Side-chain requirements of a minibinder for an arginine-rich MarR-type surface

A surface crowded with arginines poses a particular chemical problem. Each guanidinium group can pair with a carboxylate or lie flat against an aromatic ring, yet it sits on a flexible side chain and is already well solvated by water. The site considered here, on an HTH MarR-type domain-containing protein from Acidipropionibacterium, combines a helical stretch of such residues with a loop containing glycine and proline. The binder is a helical miniprotein of 77 residues.

Target sequence: MTEVTDEGRVAEALFESIGQFRRRVRRRVGPAWGPSGHTRAEGELLRHVRRNPGTTVSAAAHDLGMAVNTVSTLVSRLVSAGSLVRTTDPRDRRVARLELSEEAVARIGDWRDARVALTAAALEALSAADRRTLEAALPVLDRLTGLIDADAHDGVAPTPDQEES

Starting binder: MKIKDMTLEEAIEKLEEAFKNYGVTNEEQIEYAKEKIREYKEGKITLDQLEDRAEEYLEERSEEAAEAFFYFMWENR

The predicted pose of the binder on its target:
């Protein structure tokens, strides 16, 4: 039964509020990736291909820190599920390149739109004062995140904003 | 088939499949989620309470377990 500092109390409340908000939104909107659910590894591969359209199995394996045969298996499952498409490299027909299917791209767009619409409707139901308070807090949350990231990075000597000349 | 229409054993089997797909092996985490499903099937808690309690418990302990449970509920609620 240790007393919590004011900063500790605020930090705990912050985690609770953000967690509840994210959980409630996900419950209403559902997962970003298909209704069948995906393993963690499948999700990582899908996100990687979205950021790197045209990547290969070997490049994705290297970038994700996975064995090539593991990624090959995941690709086959995701192609069968309709989430990925293999295409042949026009310069080398032995090279397969990976892209999200048109259906997967559309699903991500629909998912993002639904998440925004739900949240925007809730924001409209707040009082104007509460809406302004929340809006003003957004850049503060960005700065807080940046402070956390700076603590995670060791070896960064110069402060970025003071060194440009 | 929805969780309300499943037997307890069917719901637990699907939960275990979801945990296996996410590599969740921690027995305490798995048993907690199973117990919440039992409580729901016995009428002791609502479906919303099942989701809330299991998700909160798992989120504090394992992102993988919380994600597995989320997909299990999404597929079957």
């Amino acid at each position: 039964m240790t007393e919590v500092t004011d900063e500790g109390r605020v930090a705990e409340a912050l985690f609770e509020s953000i967690g509840q908000f994210r959980r409630r939104v996900r419950r209403r909107v559902g997962p970003a990736w298909g209704p069948s659910g995906h393993t963690r590894a499948e999700g990582e591969l899908l996100r990687h291909v979205r950021r790197n359209p045209g990547t290969t199995v070997s490049a994705a394996a290297h970038d994700l820190g996975m064995a090539v045969n593991t990624v090959s298996t995941l690709v086959s499952r995701l192609v069968s599920a309709g989430s990925l498409v293999r295409t042949t490299d026009p310069r080398d027909r032995r090279v397969a390149r990976l892209e999200l299917s048109e259906e997967a791209v559309a699903r991500i767009g629909d998912w993002r739109d639904a998440r925004v619409a739900l949240t925007a409707a809730a924001l409209e139901a707040l009082s104007a004062a509460d809406r302004r308070t929340l809006e003003a807090a957004l850049p503060v949350l960005d700065r807080l995140t940046g402070l956390i990231d700076a603590d995670a990075h060791d070896g960064v000597a110069p402060t970025p904003d003071q060194e440009e000349s | 088939m929805k969780i309300k229409d499943m037997t307890l054993e069917e719901a637990i089997e699907k939960l275990e499949e979801a945990f296996k797909n996410y590599g969740v092996t921690n027995e305490e985490q798995i048993e907690y989620a199973k117990e919440k499903i039992r409580e729901y099937k016995e009428g002791k808690i609502t479906l919303d309470q099942l989701e809330d309690r299991a998700e909160e418990y798992l989120e504090e302990r394992s992102e993988e377990a919380a994600e597995a449970f989320f997909y299990f509920m999404w597929e079957n609620r």

All structures and outcomes are computed, with effects on binding inferred from models of the complex rather than measured. Each variant is made from the running best and compared with it, beginning with the starting binder, for which no binding mode can be assigned with confidence.

1. The triple mutation E56Q/E64Q/E67D appears, in the prediction, to impair binding. It removes a negative charge from each of binder helices 3 and 4 and shortens another acidic side chain in helix 4. Less negative charge could be a handicap against so basic a site, but neither design is placed reliably on the target, and the three effects cannot be separated. The starting binder is retained.

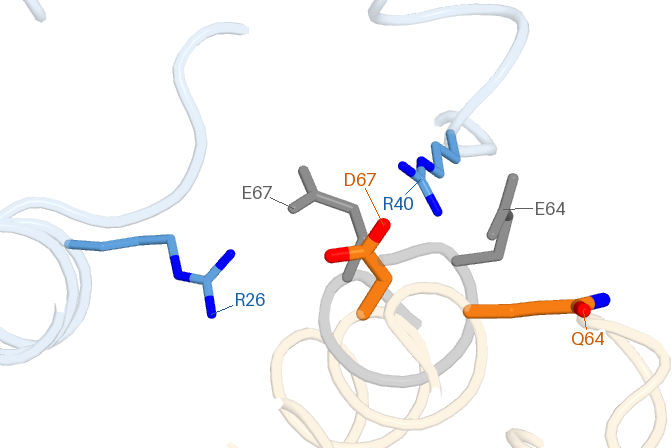
The binder mutations E67D and E64Q are shown with target Arg26 and Arg40, with old side chains in gray, new ones in orange and target residues in blue. Here and below, any dashes link polar atoms that lie close in one sampled model; the text follows the consensus of the predictions, so the two can differ.

2. Where R77V is made, the binder's predicted affinity slips. A small hydrophobic side chain replaces the arginine at the binder's C-terminus, outside the last helix. The position of the binder remains uncertain, so contacts offer no explanation, and the mutation is set aside.

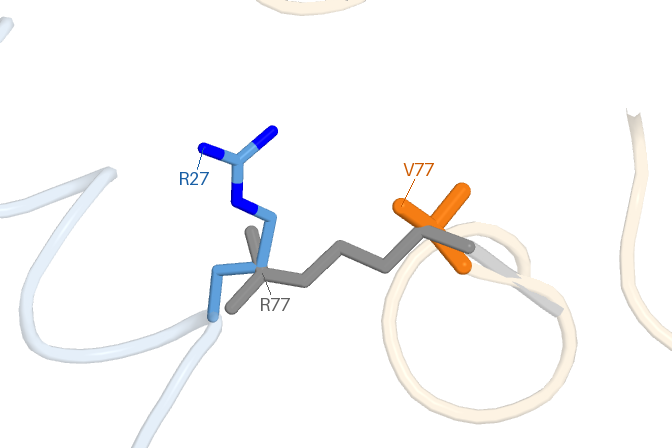
R77V is shown with target Arg27, the earlier binder being superimposed on the new pose.

3. The E51W variant is expected to bind more tightly than the running best. The model now settles on a credible arrangement, in which Trp51 of binder helix 3 packs against target Arg27. An indole ring offers a broad face to both the guanidinium group and the aliphatic stem of arginine, which may help to fix the binder in place. This variant becomes the running best.

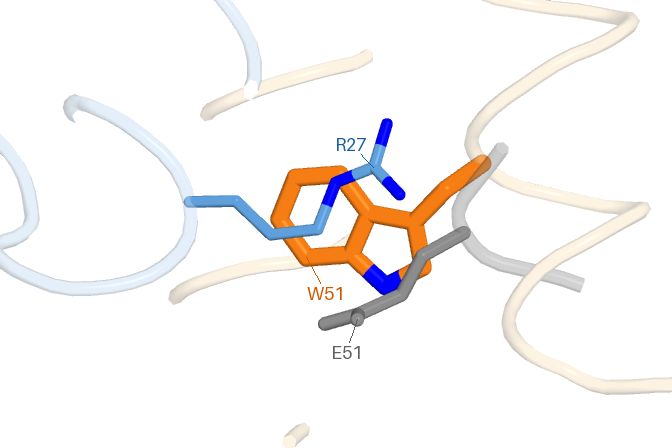
E51W is shown with target Arg27.

4. E55K/E67P is predicted to impair binding severely. In the running best, binder Glu55 rests against target Arg23 and forms a salt bridge with Arg27, while binder Glu67 pairs with target Arg26. The variant loses any well-defined binding mode. Lysine brings positive charge to the arginines and proline may distort helix 4, so either could be responsible. Both are discarded.

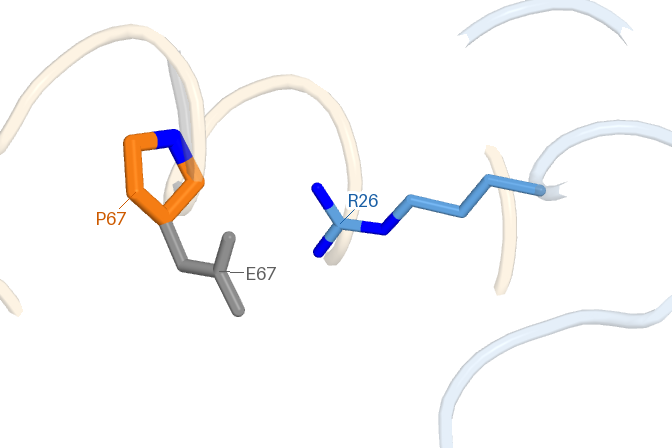
E67P is shown with target Arg26, the variant being superimposed on the earlier design's pose.

5. With E67Y, the computed affinity is essentially preserved. The salt bridge from binder Glu67 to target Arg26 disappears, and the tyrosine only grazes Arg26 and Arg40. However, binder Glu55 and Glu59 now both pair with Arg26, and binder Glu64 comes to rest on target Arg40. Neighbouring acids thus seem able to compensate for the lost charge. The running best is unchanged.

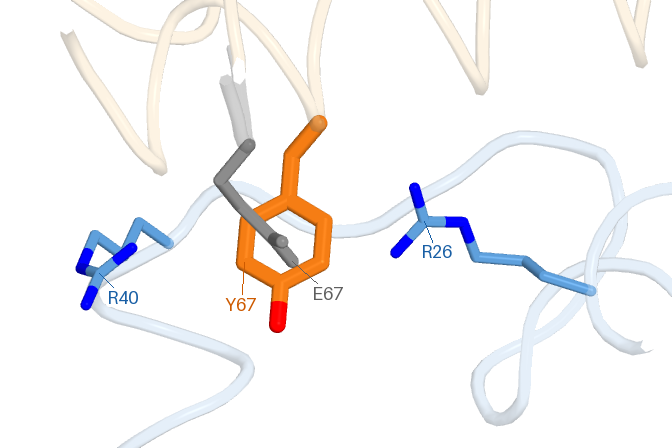
E67Y is shown with target Arg26 and Arg40.

6. The N21Y variant should, by prediction, bind about as well as the running best. Neither asparagine nor tyrosine at this position in binder helix 1 makes a persistent contact with the target, so the added ring has little to contribute. Asn21 is kept.

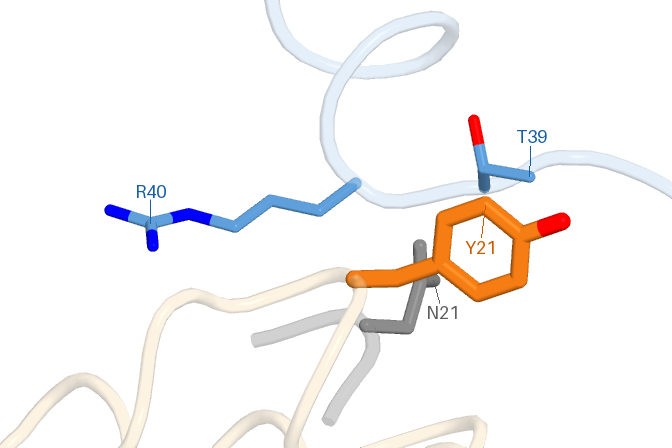
N21Y is shown with target Thr39 and Arg40.

7. E75L has no apparent effect on modelled binding. Glutamate and leucine, near the end of binder helix 4, both lie against target Pro35. The methylene groups of glutamate probably already supply what nonpolar contact this proline accepts, and Glu75 stays.

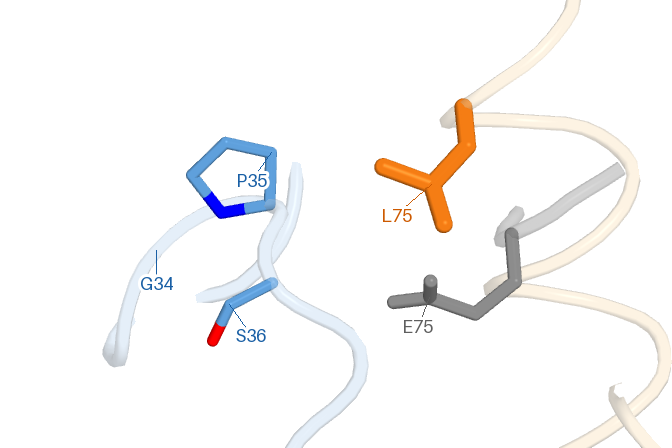
E75L is shown with target Gly34, Pro35 and Ser36.

8. When E59D/E67Y is introduced, predicted affinity climbs. Asp59 in binder helix 3 keeps the packing and the salt bridge that glutamate made with target Arg23. Tyr67 trades a salt bridge with target Arg26 for packing against it, while binder Glu55 gains an ion pair with Arg26 and binder Glu64 meets target Arg40. Since E67Y alone was neutral on the same background, the gain seems to require Asp59, by itself or together with the tyrosine. The shorter acid may hold its charge more firmly among the arginines. Both mutations are carried forward.

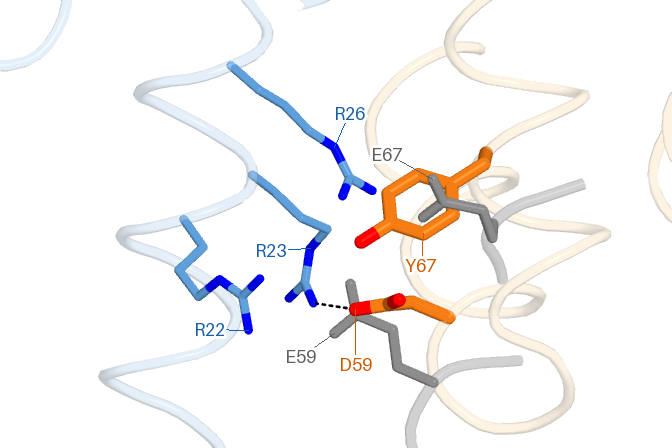
E67Y and E59D are shown with target Arg22, Arg23 and Arg26.

9. The A66G variant is predicted to bind more tightly than the running best. Position 66 in binder helix 4 has only marginal contact with target Arg26, before and after the loss of the methyl group. Glycine usually destabilizes a helix, and the contacts do not account for the improvement. Gly66 joins the running best.

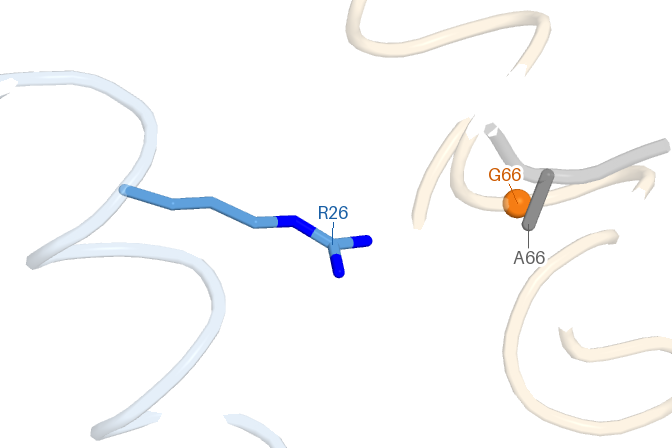
A66G is shown with target Arg26.

10. In the models, E63F impairs binding sharply. Glu63 of binder helix 4 lies against Gln162 near the target's C-terminus, whereas with phenylalanine the binder can no longer be positioned with confidence. The mutation exchanges a charge for a bulky ring, but there is no dependable structure to show why this is costly here. Glu63 is retained.

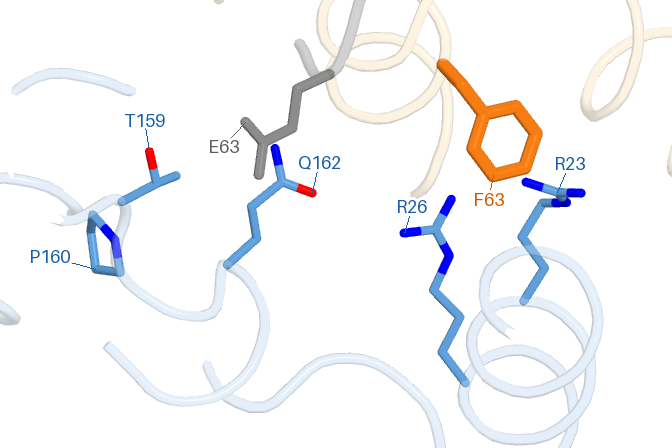
E63F is shown with target Arg23, Arg26, Thr159, Pro160 and Gln162, the variant being superimposed on the earlier design's pose.

11. Where the reversion W51E is made, computed affinity falls steeply. The binder's glutamate still packs against target Arg27 and even adds a salt bridge to it, yet it is a poor substitute for tryptophan. Together with variant 3, this suggests that a broad aromatic surface is worth more at this position than an exposed ion pair. Trp51 remains.

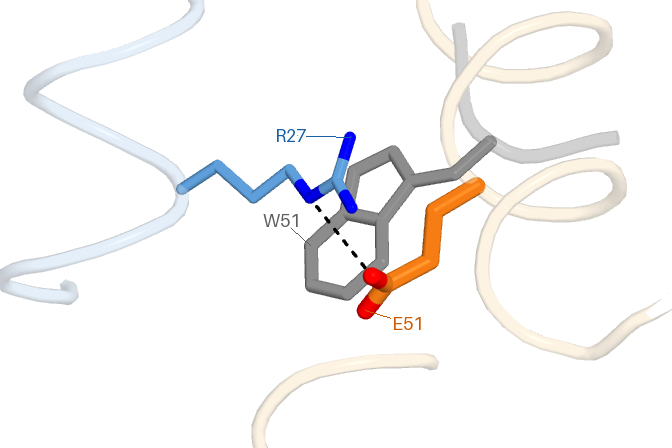
W51E is shown with target Arg27.

12. The N21Y variant, made now on the newer background, is expected to bind as well as the running best. Binder Asn21 only brushes target Thr39, while tyrosine packs against His38 and Thr39 and hydrogen-bonds to the target backbone at Pro35 and His38. These additional contacts bring no net gain, perhaps because they displace equally good interactions with water. The mutation is not adopted.

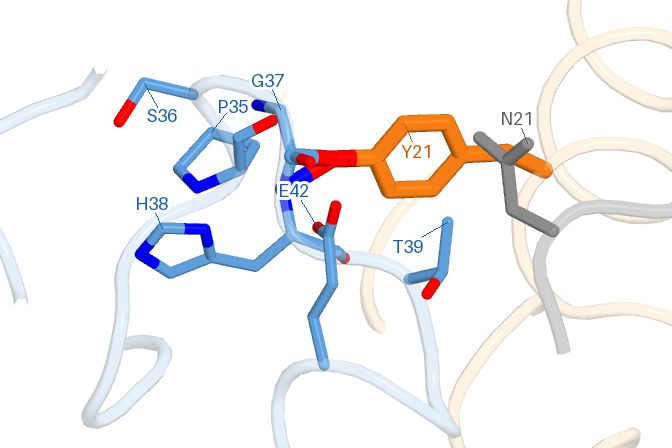
N21Y is shown with target Pro35, Ser36, Gly37, His38, Thr39 and Glu42.

13. F70H appears to weaken the predicted binding. Phe70 in binder helix 4 spans target Arg26, Gly30 and Pro31, where the target helix gives way to a loop. Histidine keeps Arg26 and Pro31 but loses Gly30. Its smaller, more polar ring is presumably a poorer cover for the flat surface that glycine leaves open, and Phe70 is kept.

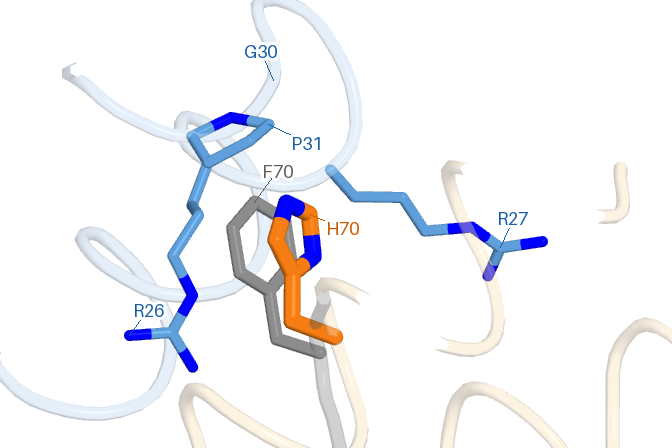
F70H is shown with target Arg26, Arg27, Gly30 and Pro31.

14. With F70N, modelled affinity also slips. Asparagine reaches only target Arg26, giving up both Gly30 and Pro31. Both replacements at binder position 70 therefore point to a need for a large nonpolar face, and the running best again stands.

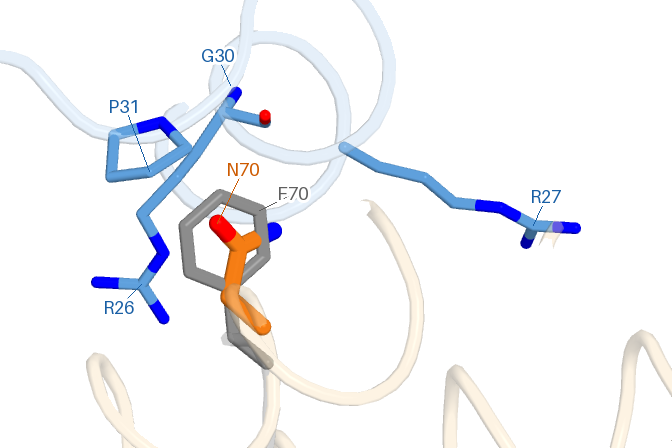
F70N is shown with target Arg26, Arg27, Gly30 and Pro31.

15. The D52P/E56K/E63F variant is predicted to bind more tightly than the running best. In binder helix 3, Pro52 gives up the salt bridges of aspartate to target Arg24 and Arg27 and makes only slight contact with Arg27. Lys56 still packs against target Arg23, now as a like charge rather than a salt-bridge partner, and forms a new bridge to target Glu16. Phe63 rests on target Gln162, as glutamate did. Elsewhere, binder Glu55 takes over the pairing with Arg27 from binder Asp48, Asn21 packs on target Thr39, Glu75 leaves target Pro35, and Glu60 approaches the like charge of target Glu16. The new Lys56 bridge is a plausible contributor, but no mutation can be credited individually. Because E63F alone was strongly unfavorable, its effect evidently depends on the accompanying changes. All three are kept.

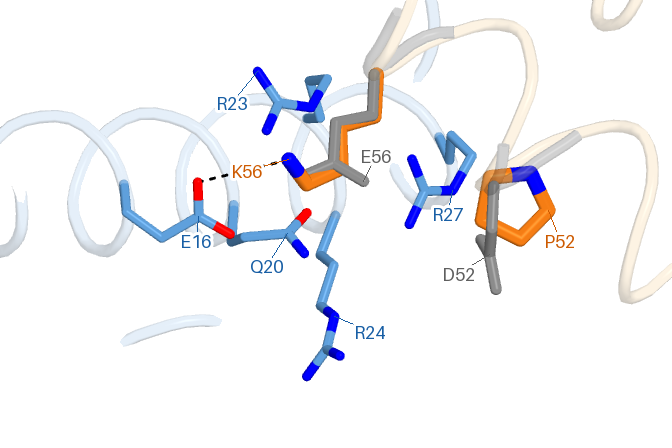
E56K and D52P are shown with target Glu16, Gln20, Arg23, Arg24 and Arg27.

This last variant, carrying E51W/D52P/E56K/E59D/E63F/A66G/E67Y, is the best design overall. It is predicted to bind far better than the starting binder, through a confidently modelled interface.

Final binder: MKIKDMTLEEAIEKLEEAFKNYGVTNEEQIEYAKEKIREYKEGKITLDQLWPRAEKYLDERSFEAGYAFFYFMWENR

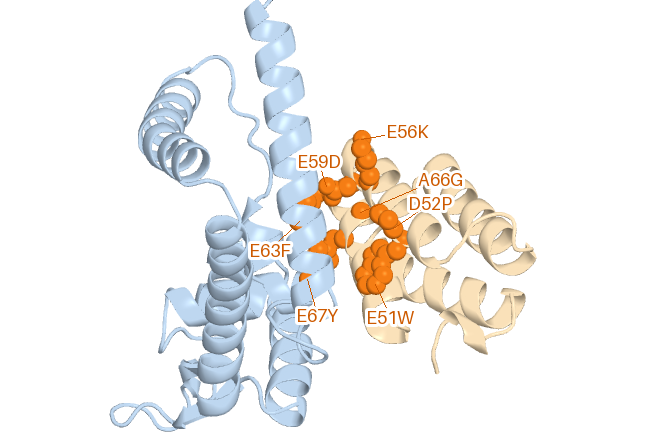
The final complex is shown with the target in pale blue, the binder in pale orange and the side chains that differ from the start as orange spheres.

The predictions favor a binder that meets this target with both aromatic surface and well-placed acids. The clearest preferences are for tryptophan at binder position 51, against target Arg27, and phenylalanine at 70, across target Arg26, Gly30 and Pro31. Three unmutated binder aromatics extend this coverage: Trp74 over target Arg28 to Pro31, Tyr71 on Pro31 and His38, and Tyr22 along His38 to Arg40. Among the binder's acids, Glu55 pairs with target Arg26 and Arg27, Asp59 with Arg22, Arg23 and Arg26, and Glu64 with Arg40. Lysine at binder position 56 can reach target Glu16, although it is supported only in combination, as is Tyr67. Glycine is preferred to alanine at 66 for reasons that remain unclear.

The models disfavor glutamate at binder position 51, smaller polar residues at 70, lysine at 55 combined with proline at 67, and phenylalanine at 63 without the changes at 52 and 56. Tyrosine at 21 and leucine at 75 offer no predicted advantage.